Changing an antibody Fv against a MoaD/ThiS family protein

The target, a MoaD/ThiS family protein from Methanomicrobiales: MPERNKRGNNVIKIRIRAFARFREIFGEETELSVPDGTTLAGALAEFAARSPEGRGALYEPGGALHRYVVLMKNGARIGHASAGADVLREGDELVVYPPVAGG

The starting antibody Fv: VH: EVQLVESGGGLVQPGGSLRLSCAASGFTFSSYDMNWVRQAPGKGLEWVSYISSSSRYIYYADSVKGRFTISRDNAKNSLYLQMNSLRAEDTAVYYCARLKPFKRDGIQLGYFDYWGQGTLVTVSS VL: DIVMTQSPLSLPVTPGEPASISCRSSQSLLYIFGFNLLDWYLQKPGQSPQLLIYLASNRASGVPDRFSGSGSGTDFTLKISRVEAEDVGVYYCMQNYSLFTFGQGTRLEIK

Predicted starting complex, target first:
Amino acid sequence: MPERNKRGNNVIKIRIRAFARFREIFGEETELSVPDGTTLAGALAEFAARSPEGRGALYEPGGALHRYVVLMKNGARIGHASAGADVLREGDELVVYPPVAGG
Amino acid sequence: EVQLVESGGGLVQPGGSLRLSCAASGFTFSSYDMNWVRQAPGKGLEWVSYISSSSRYIYYADSVKGRFTISRDNAKNSLYLQMNSLRAEDTAVYYCARLKPFKRDGIQLGYFDYWGQGTLVTVSS
Amino acid sequence: DIVMTQSPLSLPVTPGEPASISCRSSQSLLYIFGFNLLDWYLQKPGQSPQLLIYLASNRASGVPDRFSGSGSGTDFTLKISRVEAEDVGVYYCMQNYSLFTFGQGTRLEIK
Repeated sequence: MPERNKRGNNVIKIRIRAFARFREIFGEETELSVPDGTTLAGALAEFAARSPEGRGALYEPGGALHRYVVLMKNGARIGHASAGADVLREGDELVVYPPVAGG
Repeated sequence: EVQLVESGGGLVQPGGSLRLSCAASGFTFSSYDMNWVRQAPGKGLEWVSYISSSSRYIYYADSVKGRFTISRDNAKNSLYLQMNSLRAEDTAVYYCARLKPFKRDGIQLGYFDYWGQGTLVTVSS
Repeated sequence: DIVMTQSPLSLPVTPGEPASISCRSSQSLLYIFGFNLLDWYLQKPGQSPQLLIYLASNRASGVPDRFSGSGSGTDFTLKISRVEAEDVGVYYCMQNYSLFTFGQGTRLEIK
């Protein structure tokens, strides 16, 4: 039977892996439980909120993801503009990393 | 009523220092990210600096990096800009501006919804 | 490093006629959910700037419906369907995708 939140909606579990400087801020791997229908963008916002440094590490002052943030879903690179339409599924693995060497 | 009141402007020599203040009222100051924006006489708007509500994140325009320091005191509802090593090109009216959050699906975007009246800084020999 | 370019820089208008202001960014401002991270501000004579349009097309509270914003990606337009005397001032676009950058401003004046 599917897991449900307080409103009776199904809940899915996803994993987010962080590399380089983001690993130091967020830890290497985080499991999130999010409502069914959550997008990649929505999951990232919840992920960022779990750390005091998380929002500023991933987002600009105006609220956009920093342009240097690389997003992957299940091994495929996802563009920032597409993250709002990318609906997650149970067991999806997300990766966030900066492209800067030496992290 | 939201109010932002800048003060601390004046005439200063090149290489000098000034400290600007912005007194906030009519809203929960500690919940808002804040900015400084300047306008040279007869010229357009230039963003100067940003500080997050908790002061954890601070950004500067390249033109002021290393010379200006933004800070805030949430207990006093006040925003500050310490300006050092002032140059003639820093002459401007300085505004403090509140960044209003727009939230959707956990994403937070922002735009400047309230501005103070400004305080004039003149850097001249 | 996003450059915002406005045109025209000066816009004399006859009252009751339409006006159109262009804003171009050096990089796409298209973001998640189709939002374009572009705002418009109006600075009336002797006043501080005030928000007019946010996210390219949304009027701020109290802004008359004769103002409309449109555009996507790199090209944006502010239109005033019928200019009134109270609309005089300088109009600025601003990107908020990477820090904040204003255009040079467009001075709207009554002929």

The site centers on a target loop running from Tyr59 to Arg67, flanked by helical residues including Ala41, Pro52, Arg55 and Gly84. Antibody residues are marked HC (heavy chain) or LC (light chain), and unmarked residues belong to the target. Numbering runs sequentially along each chain. All structures and binding effects here are computed estimates, and none has been tested by experiment. Each step is compared with the reference, the best design so far, which is initially the starting Fv.

Step 1 changes HC glycine 110 to tyrosine and LC tyrosine 31 to tryptophan. The glycine shares a backbone hydrogen bond with Gly62, while LC Tyr31 rests on Ala64 and hydrogen-bonds to the Leu65 backbone. By the model, binding is about as likely as before, so the reference stays. HC Tyr110 bonds to Arg55 and covers Pro61 through Gly63, and LC Trp31 meets Ala64, Leu65 and His80. Both original hydrogen bonds disappear, as does one from HC Gln108 to Arg55, perhaps canceling the gains.

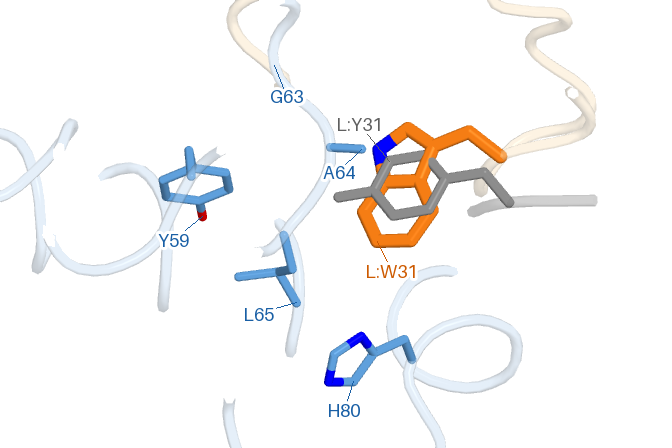
LC tyrosine 31 to tryptophan near Ala64, Leu65 and His80, with the old side chain gray, the new one orange and target residues blue. Only one of the repeated predictions is pictured each time, with dashes for its possible hydrogen bonds; a bond that most other predictions lack is treated as absent in the text.

Step 2 changes HC tyrosine 57 to asparagine. The tyrosine lies against Glu53 and Gly56 and hydrogen-bonds to the Glu53 backbone. The model finds the variant more likely to bind, and it becomes the reference. HC Asn57 bonds to the Gly56 backbone instead, suggesting that a short polar side chain suits this helix better than a bulky ring.

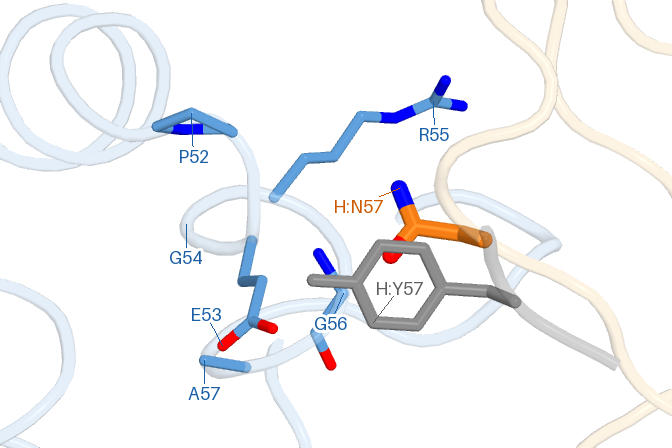
HC tyrosine 57 to asparagine, beside target residues Pro52 through Ala57.

Step 3 changes LC phenylalanine 100 to proline, replacing a ring that sits against Pro61 and Gly62. Binding is predicted to be less likely, and the change is dropped. The proline makes no lasting target contact, and neighboring LC Leu99 loses its backbone hydrogen bond to Glu60. Proline probably both removes useful surface and constrains the local backbone.

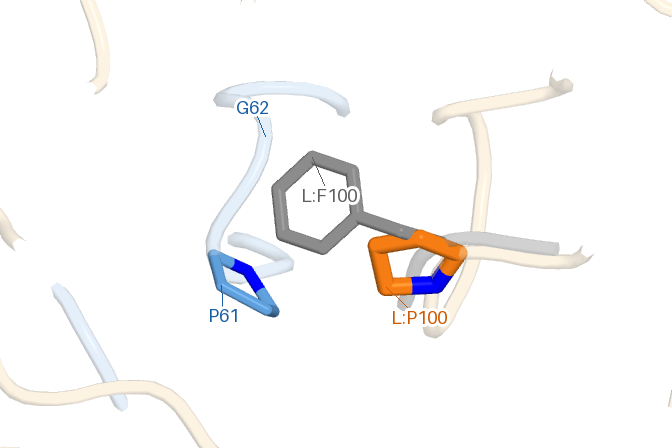
LC phenylalanine 100 to proline, with target Pro61 and Gly62.

Step 4 changes HC arginine 56 to glycine and LC asparagine 96 to isoleucine. The arginine contacts Pro52 and bonds to its backbone, while the asparagine only grazes Gly62. This pair is more likely to bind, by the model, and both changes enter the reference. HC Gly56 has no persistent contact and LC Ile96 still just grazes Gly62, so the contacts do not explain the gain.

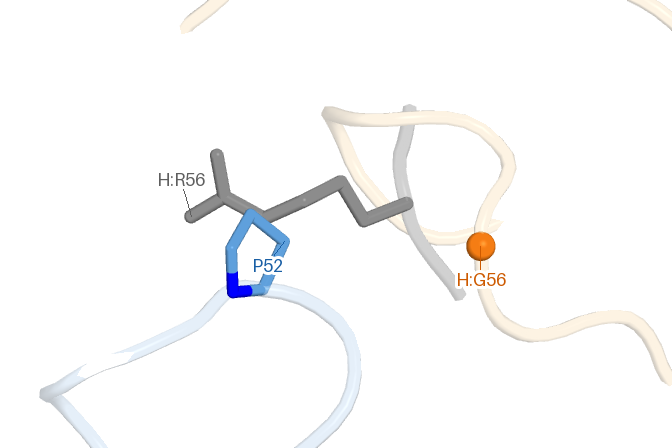
HC arginine 56 to glycine, with target Pro52.

Step 5 changes LC leucine 37 to isoleucine, at a position that brushes Ala64. The model rates binding less likely, so the leucine stays. Isoleucine makes the same faint contact. The leucine's shape may matter for supporting the antibody's own loops, though the target contacts cannot show this.

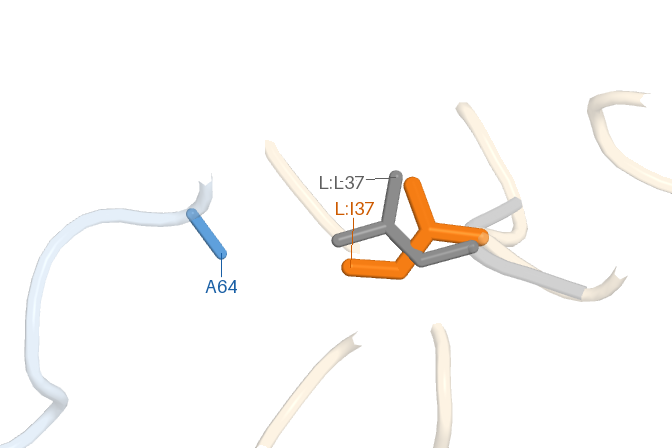
LC leucine 37 to isoleucine, with target Ala64.

Step 6 changes LC tyrosine 31 to aspartate and LC isoleucine 96 to phenylalanine. The tyrosine holds Ala64 and the Leu65 backbone, and the isoleucine skims Gly62. The variant is far less likely to bind, by the model, and is set aside. It cannot be placed reliably on the target. Replacing a ring with a short, charged group beside nonpolar residues is a plausible cause, although the phenylalanine may contribute.

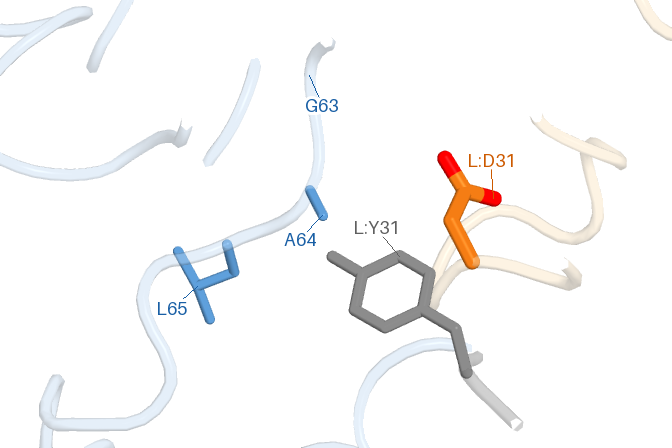
LC tyrosine 31 to aspartate, with target Gly63, Ala64 and Leu65.

Step 7 changes HC glutamine 108 to tryptophan and HC leucine 109 to tyrosine. The glutamine lies against Arg55 and bonds to it through its own backbone, and the leucine rests on Gly63. Predicted binding becomes far less likely, and neither change is kept. HC Trp108 touches Arg55 without the hydrogen bond, HC Tyr109 scarcely reaches Gly62 and Gly63, and LC Tyr97 leaves Ala64. Two adjacent large rings may keep the antibody from settling against the target loop.

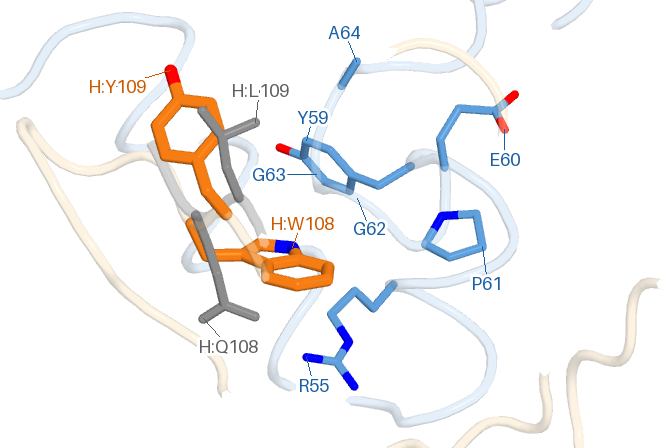
HC glutamine 108 to tryptophan and HC leucine 109 to tyrosine, with target Arg55 and Tyr59 through Ala64.

Step 8 changes HC serine 54 to aspartate and LC leucine 37 to glycine. The old residues lightly touch Pro52 and Ala64, respectively. The model judges this design far less likely to bind, and the reference holds. HC Asp54 brushes Pro52 and Glu53, while LC Gly37 loses contact. LC Tyr31 switches its hydrogen bond from Leu65 to Gly62, which loses its bond to HC Gly110. Repulsion from Glu53, lost support at LC 37, or both could be responsible.

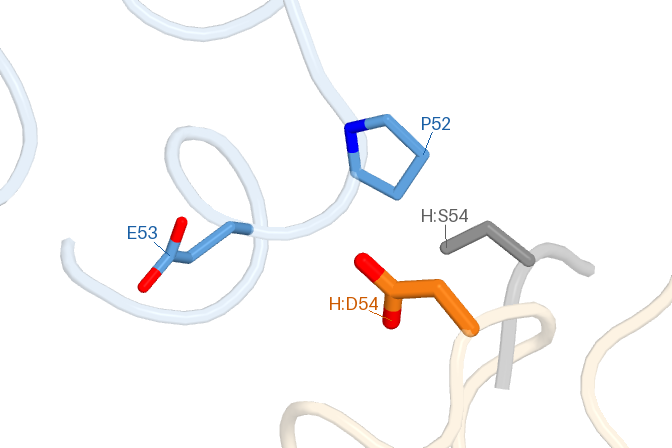
HC serine 54 to aspartate, with target Pro52 and Glu53.

Step 9 changes HC tyrosine 50 to asparagine and HC leucine 109 to phenylalanine. The tyrosine leans on Pro61 and the leucine on Gly63. Binding is far less likely in the model, so both changes are discarded. HC Asn50 still meets Pro61, but HC Phe109 only skims Gly62 and Gly63. Despite added contacts elsewhere, the bond from HC Gly110 to Gly62 is lost. Together with step 7, this suggests that rings fit poorly at HC 109, though neither step isolates that position.

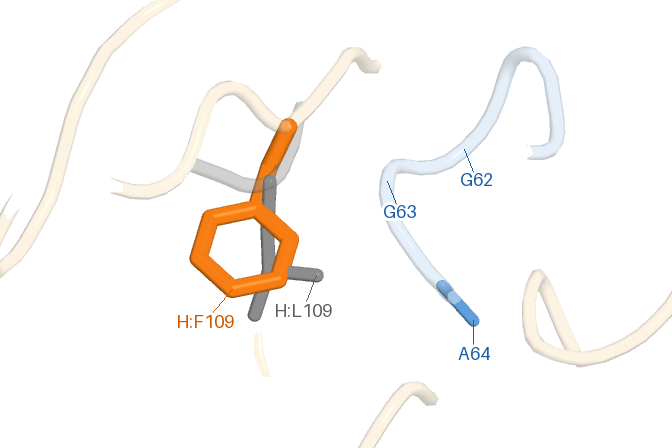
HC leucine 109 to phenylalanine, with target Gly62, Gly63 and Ala64.

Step 10 changes HC glycine 106 to valine and LC tyrosine 31 to arginine. The glycine grazes Gly42 and Ala45, and the tyrosine engages Ala64 and Leu65. By the model, the pair is far less likely to bind, and it is dropped. No dependable binding arrangement emerges. Both charges tried at LC 31 accompany this result, which suggests a preference for an aromatic ring, although each comes with a second change.

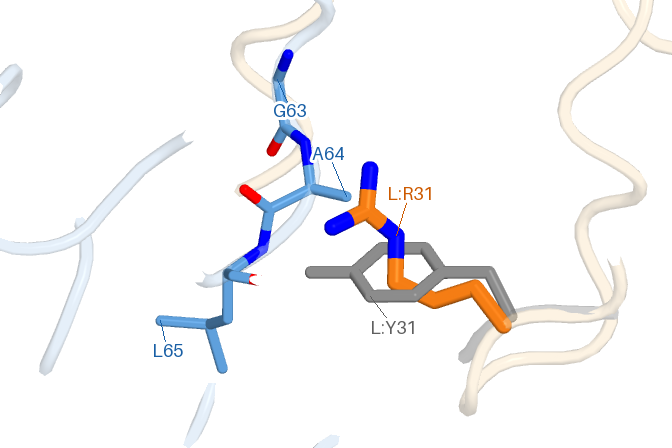
LC tyrosine 31 to arginine, overlaid on the reference's pose beside target Gly63, Ala64 and Leu65.

Step 11 changes LC glutamine 27 to tryptophan and LC phenylalanine 33 to histidine. The glutamine hydrogen-bonds to Arg67, and the phenylalanine covers Gly84. The model finds binding about equally likely, leaving the reference unchanged. LC Trp27 lies against Arg67, and LC His33 still covers Gly84. Rings often stack well on arginine, which may compensate for the missing bond.

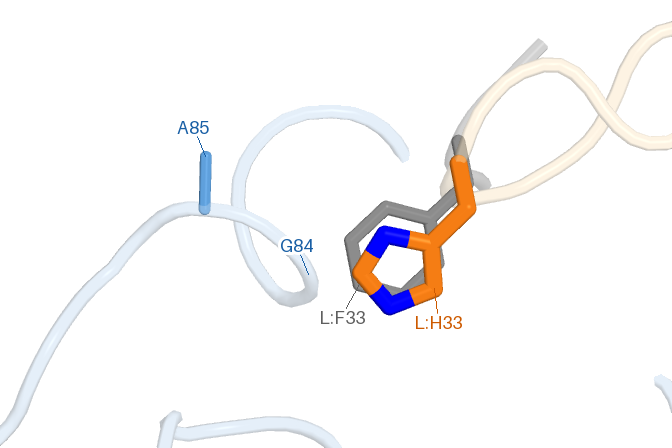
LC phenylalanine 33 to histidine, with target Gly84 and Ala85.

Step 12 changes HC glycine 106 to tyrosine and LC leucine 99 to arginine. The glycine sits at the edge of Gly42 and Ala45, while the leucine contacts Pro61 and bonds through its backbone to Glu60. The variant is modeled as less likely to bind and is not kept. HC Tyr106 settles on Gly42, and LC Arg99 keeps the backbone bond but releases Pro61. Losing that nonpolar contact may outweigh anything the tyrosine adds.

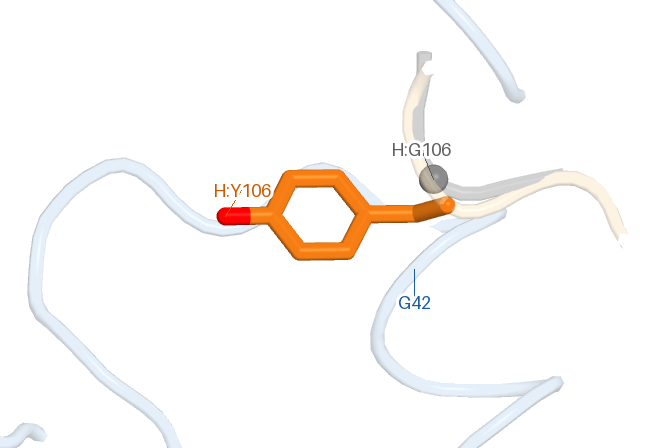
HC glycine 106 to tyrosine, with target Gly42.

Step 13 changes LC phenylalanine 33 to tyrosine and LC isoleucine 96 to tyrosine. The former rests on Gly84, and the latter brushes Gly62. Binding is about as likely, by the model, and the reference stands. LC Tyr33 adds hydrogen bonds to Thr39 and the Gly84 backbone, and LC Tyr96 presses on Gly62. However, HC Gln108 lets go of Arg55, possibly offsetting the new contacts.

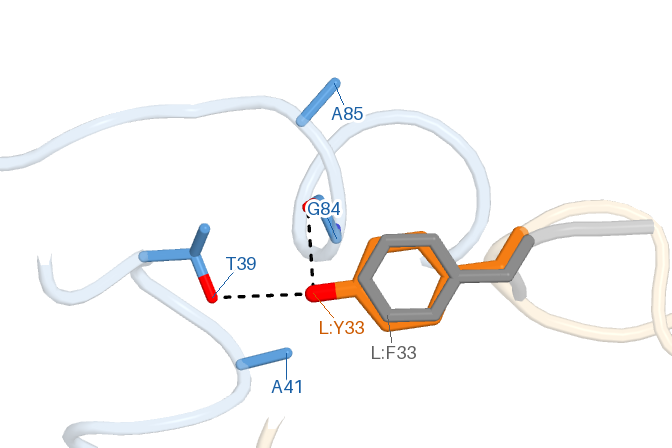
LC phenylalanine 33 to tyrosine, with target Thr39, Ala41 and Gly84.

Step 14 changes HC leucine 99 to tyrosine and HC glycine 106 to leucine. The old leucine grazes Pro61, and the glycine grazes Gly42 and Ala45. The model makes binding less likely, so neither is retained. HC Tyr99 bonds to the Gly62 backbone and HC Leu106 brushes Gly42, while the backbone bonds from HC Gly110 to Gly62 and HC Gln108 to Arg55 vanish. Added bulk or the loss of glycine's flexibility may reshape this HC loop.

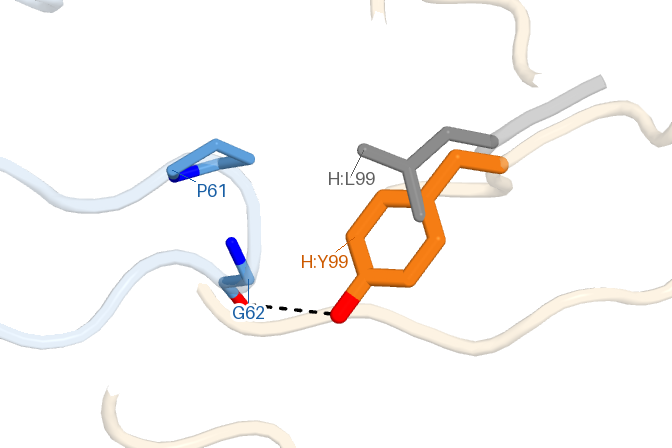
HC leucine 99 to tyrosine, with target Pro61 and Gly62.

Step 15 changes HC glutamine 108 to tyrosine and HC glycine 110 to alanine. Their backbones bond to Arg55 and Gly62, respectively, and the glutamine also lies against Arg55. The design is more likely to bind, by the model, and becomes the reference. HC Tyr108 rests on Ala45, while HC Ala110 keeps the Gly62 bond and adds close packing there. Salt bridges appear between HC Asp33 and Arg55 and between HC Lys103 and Glu46. The gain may come from these charge pairs and the snugger fit, but neither change can be credited alone.

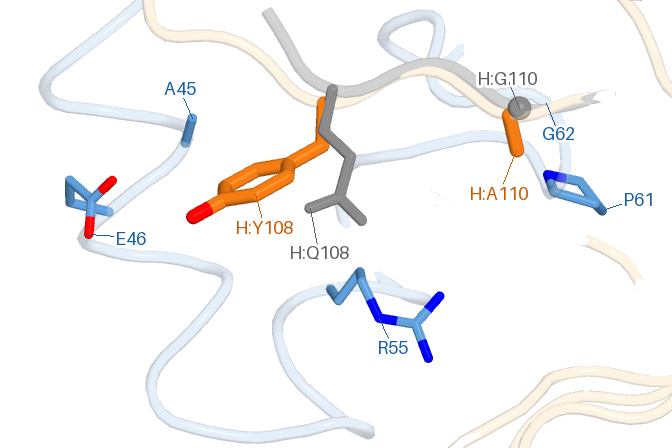
HC glutamine 108 to tyrosine and HC glycine 110 to alanine, with target Ala45, Glu46, Arg55, Pro61 and Gly62.

Step 16 changes HC serine 52 to arginine and LC tyrosine 97 to methionine. The serine just reaches Arg55, and the tyrosine lies against Ala64 and Arg67. The predicted chance of binding is about the same, so the reference remains. HC Arg52 bonds to the Pro52 backbone and runs along Pro52, Glu53 and Arg55, but LC Met97 makes only faint contacts and HC Asn57 stops packing against Gly56. Gains and losses seem to balance.

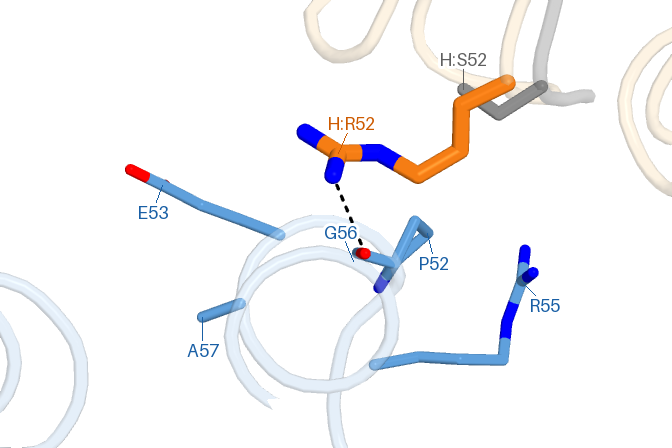
HC serine 52 to arginine, with target Pro52, Glu53, Arg55 and Gly56.

The best design overall comes from step 15 and, by the model, is far more likely to bind than the start, with a confidently predicted interface. It carries HC Gly56, HC Asn57, HC Tyr108, HC Ala110 and LC Ile96.

Its sequence: VH: EVQLVESGGGLVQPGGSLRLSCAASGFTFSSYDMNWVRQAPGKGLEWVSYISSSSGNIYYADSVKGRFTISRDNAKNSLYLQMNSLRAEDTAVYYCARLKPFKRDGIYLAYFDYWGQGTLVTVSS VL: DIVMTQSPLSLPVTPGEPASISCRSSQSLLYIFGFNLLDWYLQKPGQSPQLLIYLASNRASGVPDRFSGSGSGTDFTLKISRVEAEDVGVYYCMQIYSLFTFGQGTRLEIK

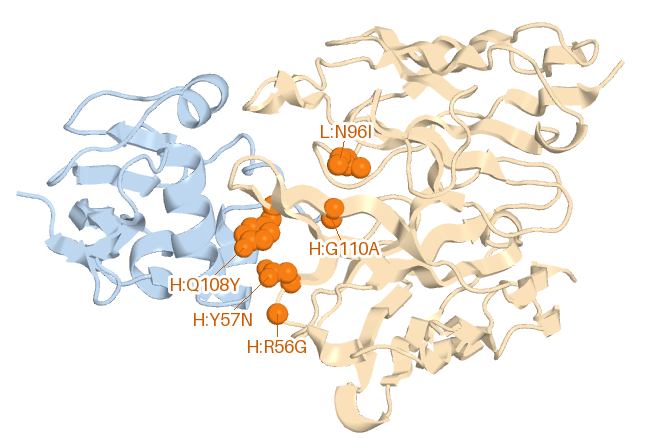
The final complex, with the target pale blue, the antibody pale orange and side chains that differ from the start as orange spheres.

The predictions favor a binder that surrounds Pro61 through Ala64 with nonpolar surface while hydrogen-bonding to the loop's backbone. HC Tyr50, HC Tyr59, HC Leu99, LC Leu99 and LC Phe100 gather around Pro61. Small HC Ala110 holds Gly62, aliphatic HC Leu109 covers Gly63, and aromatic LC Tyr31 and LC Tyr97 meet Ala64. Around this core, the favored design has a short polar residue at HC 57, rings at HC 108 and LC 33, and opposite charges facing Arg55 and Glu46.

The clearest things to avoid, each tested alone, are proline at LC 100 and isoleucine in place of LC Leu37. Paired changes also argue, less directly, against a charge at LC 31 or LC 99, a ring at HC 109, and larger residues in place of HC Gly106. Added contacts often bring no predicted benefit when they displace existing ones, and every improved design preserves the hydrogen bonds to the backbones of Gly62 and Leu65.